# Mutating a minibinder against ribosome-binding factor A

The target is ribosome-binding factor A from Acholeplasmataceae.

Target sequence: MSISLERLQSLFLRELAVIVNKDRKIKGQMYFNITEVRITKDRSIATIFYTILSDEKEDLERANEILNSLNKQIRLELSKKVRDIRRMPELKFKYDDTLAYGNKIDKILKELNTKTE

Starting binder sequence: SEEELALAKEELAFFEKWYELNKDLVKKVEEILRKARAQGNEELVKEAQKDYDLLMWLYNFYREKRDKAKAKLA

The predicted pose of the binder on its target:
């Protein structure tokens, strides 16, 4: 009955996309794109990779502050949505400065295009 | 209010950008699936199908959020 790690990471990504972008009606509300969720094999830590619209340093710092200040609330909301685990991982938010998801896709396509099979 | 309008504009800009990027990623994964199937690479098909399912969910989510933000500005 246990959910696989890969399925759990996908579920976290979808649910967190909704949760972090809730209209909280606060001054300085920001919007976040969740690009990847990596959960440790022992399921103790979930690292949540994200981007924002701006590349300005002040906005990046503000994004980090907002997510850190809301961490416990976000974790609680997530635990209400994901019920088939014994224990909710600790959440760690990390800015994604590499665009790794798009680069992975492009690399796969390039490899397929160079193989004529 | 002025603040509500500014937030709605930022919301629209954000979800429009991500909707467009996800649309492009979905197209790329569709091509990966087509080529992987033609090559008989069943492991790549499985992995690409998972990527497709997630990206398609995000595409629809960002489209819906974009449409809602547009409605706020109407």
């Amino acid at each position: 009955m246990s959910i696989s790690l890969e399925r759990l990471q996908s579920l976290f990504l979808r649910e967190l996309a909704v949760i972090v972008n809730k209209d909280r009606k606060i001054k300085g509300q920001m919007y976040f794109n969740i690009t990847e969720v990596r959960i440790t094999k022992d399921r103790s830590i979930a690292t949540i990779f994200y981007t924002i619209l701006s590349d300005e340093k002040e906005d990046l710092e503000r994004a980090n502050e907002i997510l850190n200040s809301l961490n416990k609330q976000i974790r609680l909301e997530l635990s209400k949505k994901v019920r088939d685990i014994r224990r909710m991982p600790e959440l760690k938010f990390k800015y994604d400065d590499t665009l790794a998801y798009g680069n992975k896709i492009d690399k796969i396509l390039k490899e397929l295009n160079t193989k004529t099979e | 209010s002025e603040e509500e309008l500014a937030l709605a504009k930022e919301e629209l800009a954000f979800f429009e950008k991500w909707y467009e990027l996800n649309k492009d990623l979905v197209k790329k994964v569709e091509e990966i699936l087509r080529k992987a199937r033609a090559q008989g690479n069943e492991e790549l098909v499985k992995e690409a199908q998972k990527d497709y399912d997630l990206l398609m969910w995000l595409y629809n989510f960002y489209r819906e959020k974009r449409d809602k933000a547009k409605a706020k500005l109407a």

All structures and binding outcomes here are computed predictions, and none comes from a measurement.

## Along binder helix 1

E10H, early in helix 1, ranks worse than the starting sequence. The glutamate only grazes target Gln29, yet with histidine the binder has no reliable placement. So slight a contact does not explain the loss.

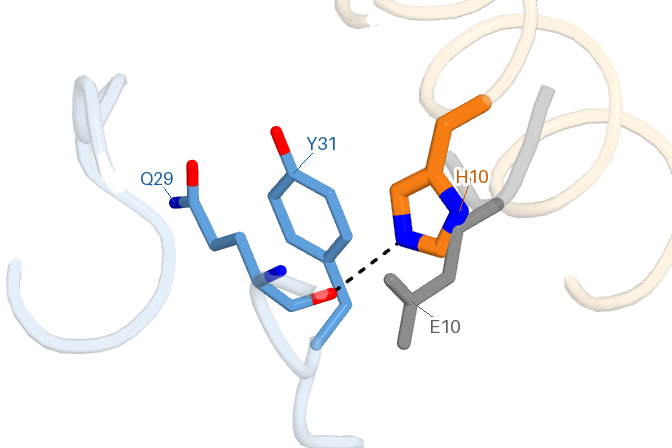
E10H near target Gln29 and Tyr31, with the old side chain gray, the new one orange and target residues blue. Here and below, any dashes link polar atoms that lie close in one sampled model; the discussion ignores those that don't recur across predictions.

K17L/L25M ranks far worse. In the parent sequence, binder Lys17 rests against target Leu53 and binder Leu25 against target Ile105. The mutant has no dependable pose, and the lost charge cannot be separated from the switch to a more flexible methionine.

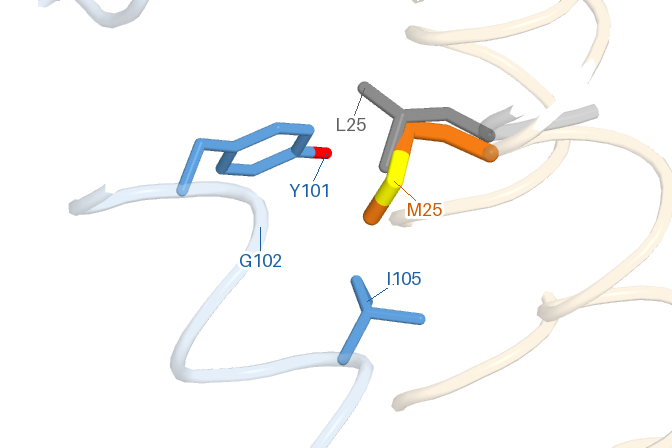
L25M with target Tyr101, Gly102 and Ile105.

With V29I, the design ranks worse. Binder Val29 touches target Ile105, and lengthening it by one carbon leaves the docking uncertain. The larger side chain may fit poorly among its present neighbors.

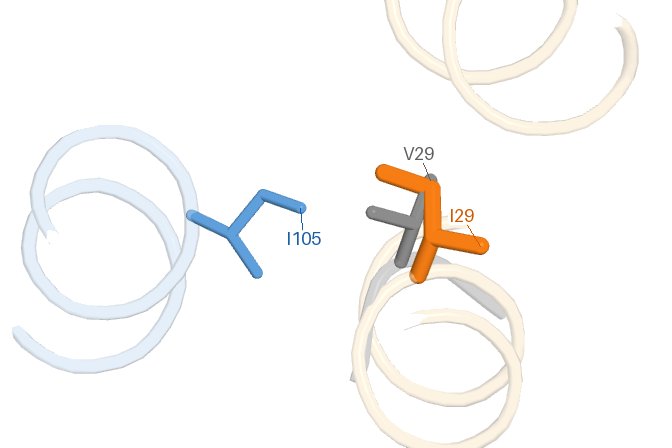
V29I beside target Ile105.

The pair W18M/E31K ranks far worse. It removes the binder's aromatic ring at target Asn33 and reverses the charge of the side chain lying against target Leu109. No convincing complex emerges, and either mutation could be responsible.

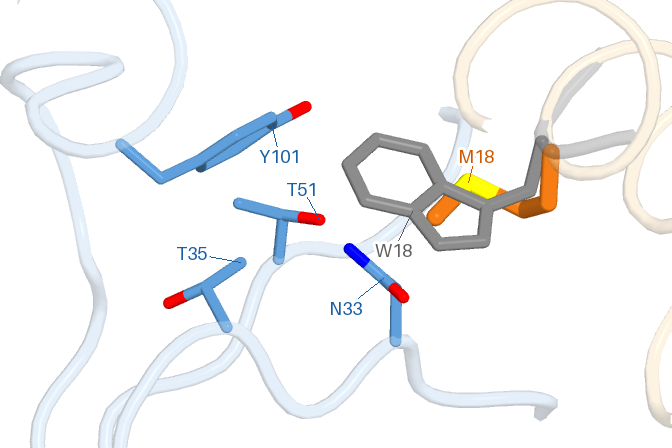
W18M laid onto the parent's pose, with target Asn33, Thr35, Thr51 and Tyr101.

N22Y ranks far better and becomes the parent sequence. Binder Asn22 has no consistent partner, whereas Tyr22 lies against Asn33 on a target strand and hydrogen-bonds to it. Tyrosine probably supplies the missing reach, with a ring for packing and a hydroxyl suited to a polar amide. Elsewhere, binder Leu25 gains target Gly102 and binder Asp51 gains target Ile105, while binder Phe15 and Leu44 lose target Asn21 and Ile108, respectively.

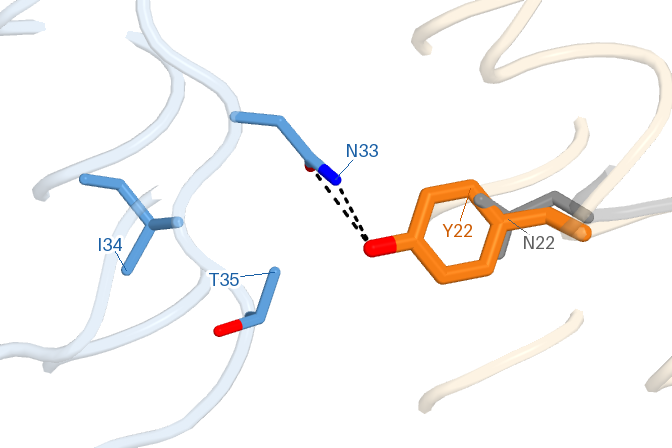
N22Y with target Asn33, Ile34 and Thr35.

## The middle of the two-helix face

L54H, in helix 2, ranks worse than the new parent. Binder Leu54 sits against target Leu13 and Arg14. Histidine keeps Leu13 but trades Arg14 for target Tyr101, and binder Asp51 and Trp57 lose their respective contacts with target Tyr101 and Val18. A polar ring may suit this patch less well than an aliphatic side chain.

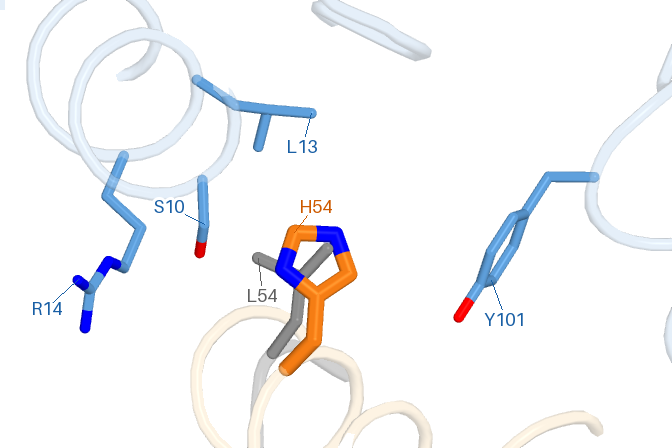
L54H among target Ser10, Leu13, Arg14 and Tyr101.

The design carrying W18K/V29T ranks far worse. Binder Trp18 covers target Asn33, Thr51 and Leu99, while lysine instead hydrogen-bonds to target Thr98. Binder Thr29 hardly reaches the valine's old partner, target Ile105. The whole binder shifts, losing contacts with target Tyr31 and Phe32. Making both hydrophobic positions polar plausibly removes surface that holds the helix in place.

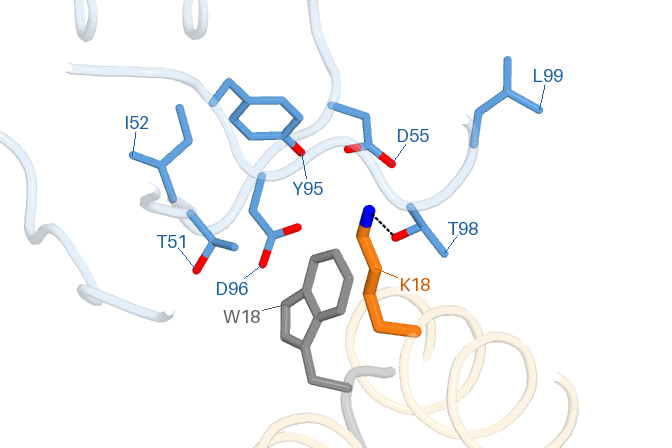
W18K with target Thr51, Ile52, Asp55, Tyr95, Asp96, Thr98 and Leu99.

V29F/L58F puts a phenylalanine on each helix and ranks worse. Binder Phe29 keeps target Ile105 and adds Tyr101 and Ile108, while binder Phe58 keeps target Leu13 and adds Ala17. However, binder Tyr22 no longer packs against target Asn33, and binder Leu25 exchanges target Gly102 and Ile105 for Tyr101. The bulky rings seem to gain contacts at their neighbors' expense.

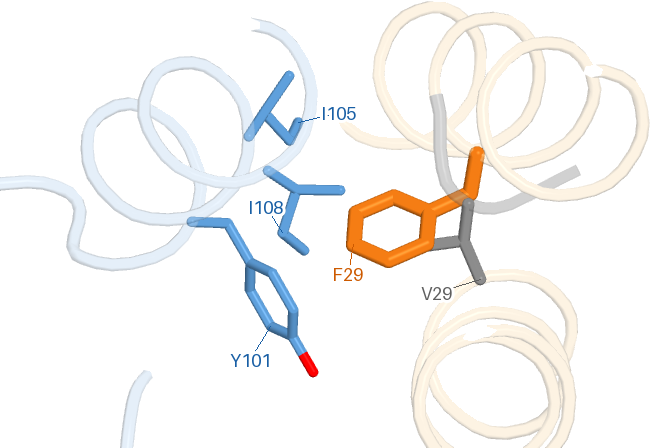
V29F with target Tyr101, Ile105 and Ile108.

L25Y/V29I ranks better, and both mutations are carried forward. Binder Tyr25 retains the leucine's contacts with target Gly102 and Ile105, while binder Ile29 loses the valine's steady contact with Ile105. That target residue also gains binder Lys28 and loses binder Asp51, and binder Phe15 regains target Asn21. A flat ring may fit well over glycine, which has no side chain. Since V29I alone ranks worse, Tyr25 is a tempting explanation, but that earlier design lacks Tyr22, so the credit stays with the pair.

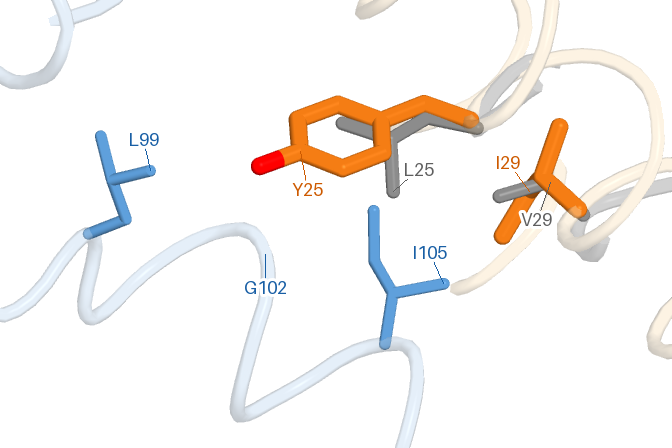
L25Y/V29I with target Leu99, Gly102 and Ile105.

With W18F, the design ranks better and takes over as the parent sequence. The smaller ring stays on target Asn33 and exchanges target Thr51 for Ile52. Binder Tyr25 moves from target Ile105 to Tyr101, and binder Lys28 loses some packing against target Asp106. Phenylalanine may sit more comfortably on the strand surface now that binder positions 22 and 25 also hold rings.

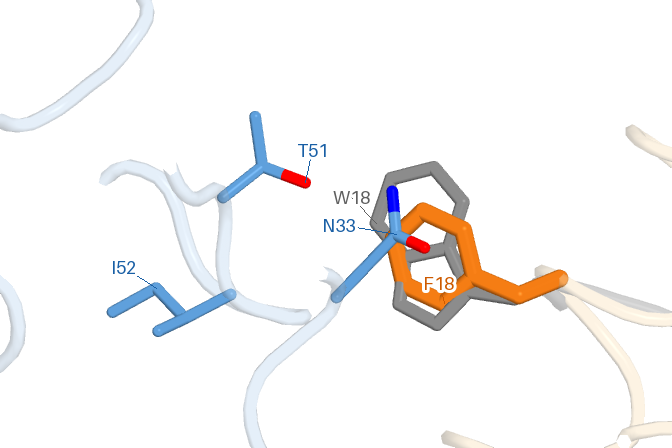
W18F with target Asn33, Thr51 and Ile52.

## The flanking contacts of helix 1

E31D ranks about the same and is not kept. Aspartate touches target Leu109 just as glutamate does, suggesting that this contact tolerates a shorter acidic side chain.

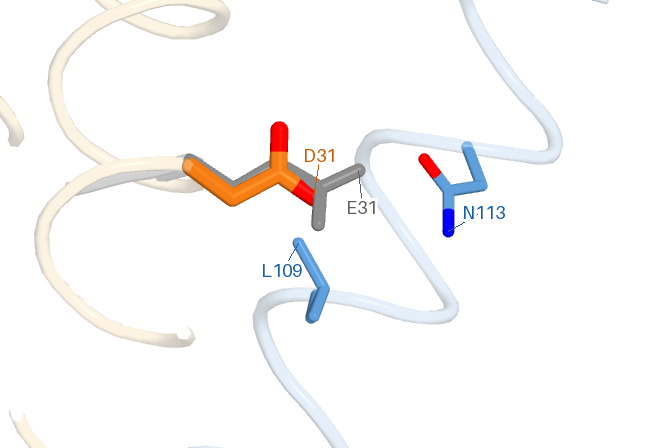
E31D near target Leu109 and Asn113.

F18L/E31W gives a design that ranks worse. Binder Leu18 holds target Asn33 but loses Ile52, and binder Trp31 still meets only target Leu109. New salt bridges form elsewhere, but the hydrogen bonds from binder Lys35 to target Asn113 and binder Tyr62 to target Asn33 disappear. The result fits a preference for a ring at binder position 18, though it does not isolate one.

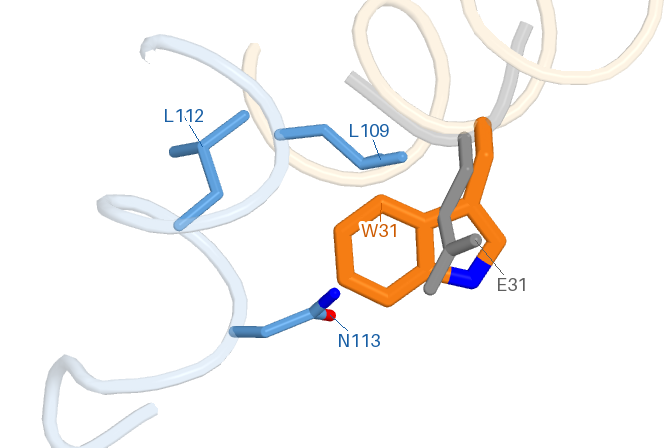
E31W with target Leu109, Leu112 and Asn113.

F15M/K17I ranks worse than the parent sequence. Binder Phe15 spans target Asn21 and Tyr31, whereas methionine reaches only Tyr31. Binder Ile17 preserves the lysine's contact with target Leu53. The cost could come from losing the ring, or from replacing a charged, helix-friendly residue with a beta-branched one.

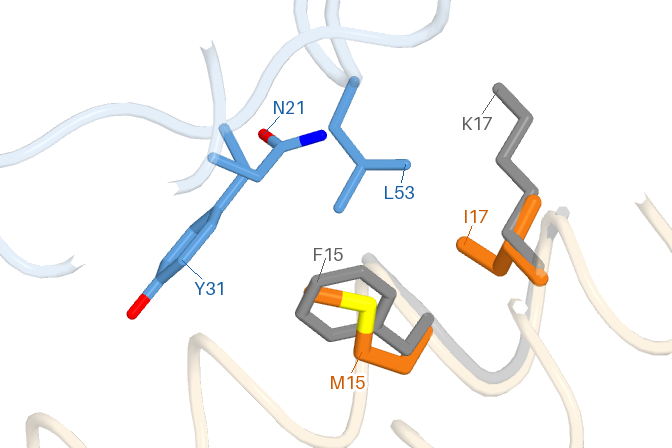
F15M/K17I with target Asn21, Tyr31 and Leu53.

## Helix 2 and the target's Tyr31 loop

On its own, W57Q ranks far worse. Binder Trp57 lies across Arg14 and Val18 on a target helix, and with glutamine the binder cannot be placed with confidence. An indole can cover both a valine and the long stem of an arginine, which a small polar amide probably cannot match.

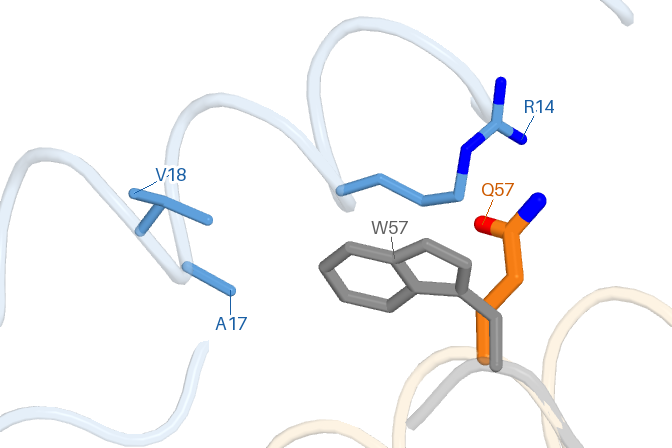
W57Q laid onto the parent's pose, with target Arg14, Ala17 and Val18.

L44V leaves the ranking essentially unchanged, so leucine stays. Binder Leu44, early in helix 2, contacts target Ile108 and Leu112. Valine only brushes Ile108, but binder Ala36 now meets Leu112, which may compensate.

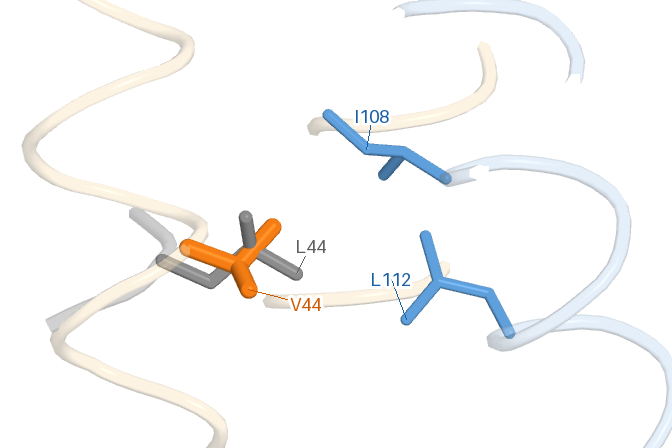
L44V beside target Ile108 and Leu112.

Combined as E11M/W57Q, two mutations on different helices rank far worse. In the parent, binder Glu11 leans on target Tyr31 and binder Trp57 on target Arg14 and Val18, but the mutant's position is unresolved. W57Q alone does similar damage, so little can be learned about the methionine.

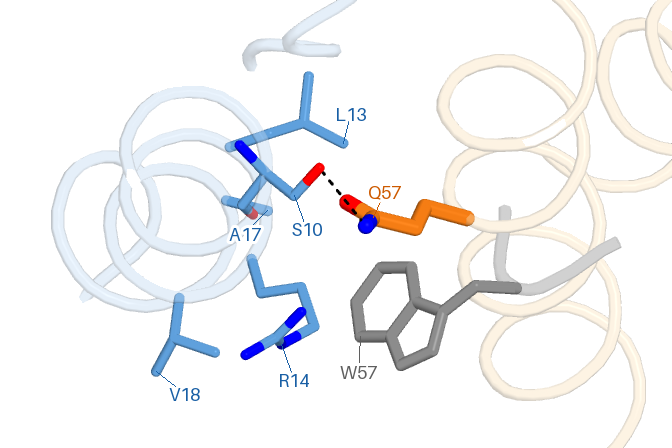
W57Q with target Ser10, Leu13, Arg14, Ala17 and Val18.

F15S/K50N ranks worse. Binder Ser15 keeps neither of the phenylalanine's contacts, with target Asn21 and Tyr31. Binder Asn50 scarcely reaches target Glu6, with which the lysine forms a salt bridge. Binder Glu47 no longer sits close to the like-charged Glu6, and binder Trp57 gains target Ala17, but these changes apparently do not offset the losses.

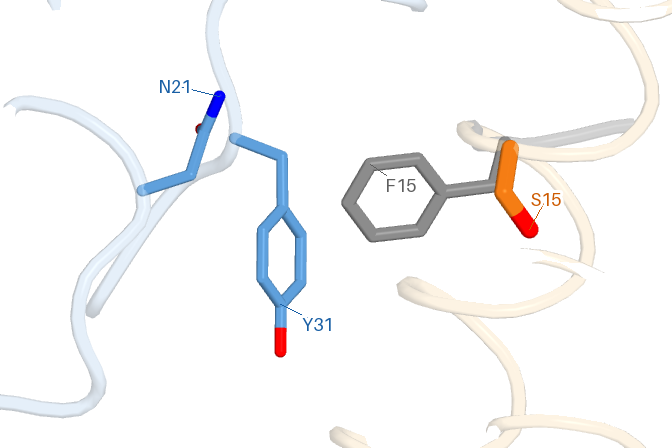
F15S with target Asn21 and Tyr31.

## The whole interface

The best design carries W18F/N22Y/L25Y/V29I. It ranks far better than the starting sequence, and its interface is predicted with confidence.

Final binder sequence: SEEELALAKEELAFFEKFYELYKDYVKKIEEILRKARAQGNEELVKEAQKDYDLLMWLYNFYREKRDKAKAKLA

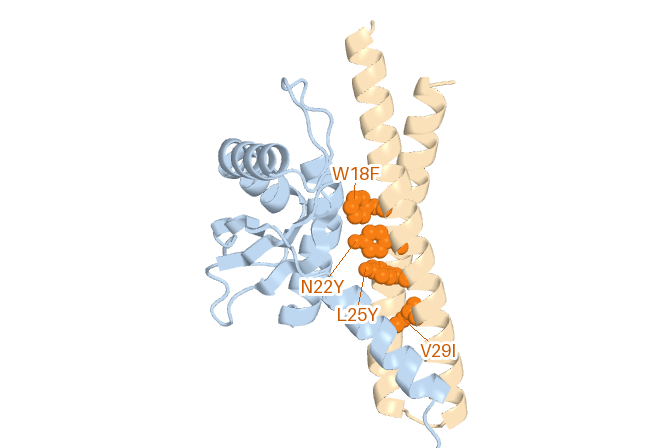
The final complex, with the target pale blue, the binder pale orange and the side chains of W18F/N22Y/L25Y/V29I as orange spheres.

The predictions favor a row of aromatic side chains on binder helix 1. The clearest case is Tyr22, which both packs against and hydrogen-bonds to target Asn33. Binder Phe18, against target Asn33 and Ile52, is preferred to tryptophan, and binder Tyr25, supported only together with Ile29, covers target Tyr101 and Gly102.

On helix 2, the predictions favor a large ring at position 57 over target Arg14 and Val18, and leucine at position 54 beside target Leu13 and Arg14. Binder Phe15, Lys17 and Lys50 appear worth keeping, though the evidence comes only from paired mutations. Binder Phe14 and Ile32 make broad modelled contacts but are untested, while positions 31 and 44 tolerate shorter side chains of similar chemistry.

For predicted binding, the changes to avoid are polar replacements at binder positions 54 and 57 and, less certainly, removing the rings at 15 and 18. Phenylalanines at both 29 and 58 are also disfavored, even though each reaches more of the target.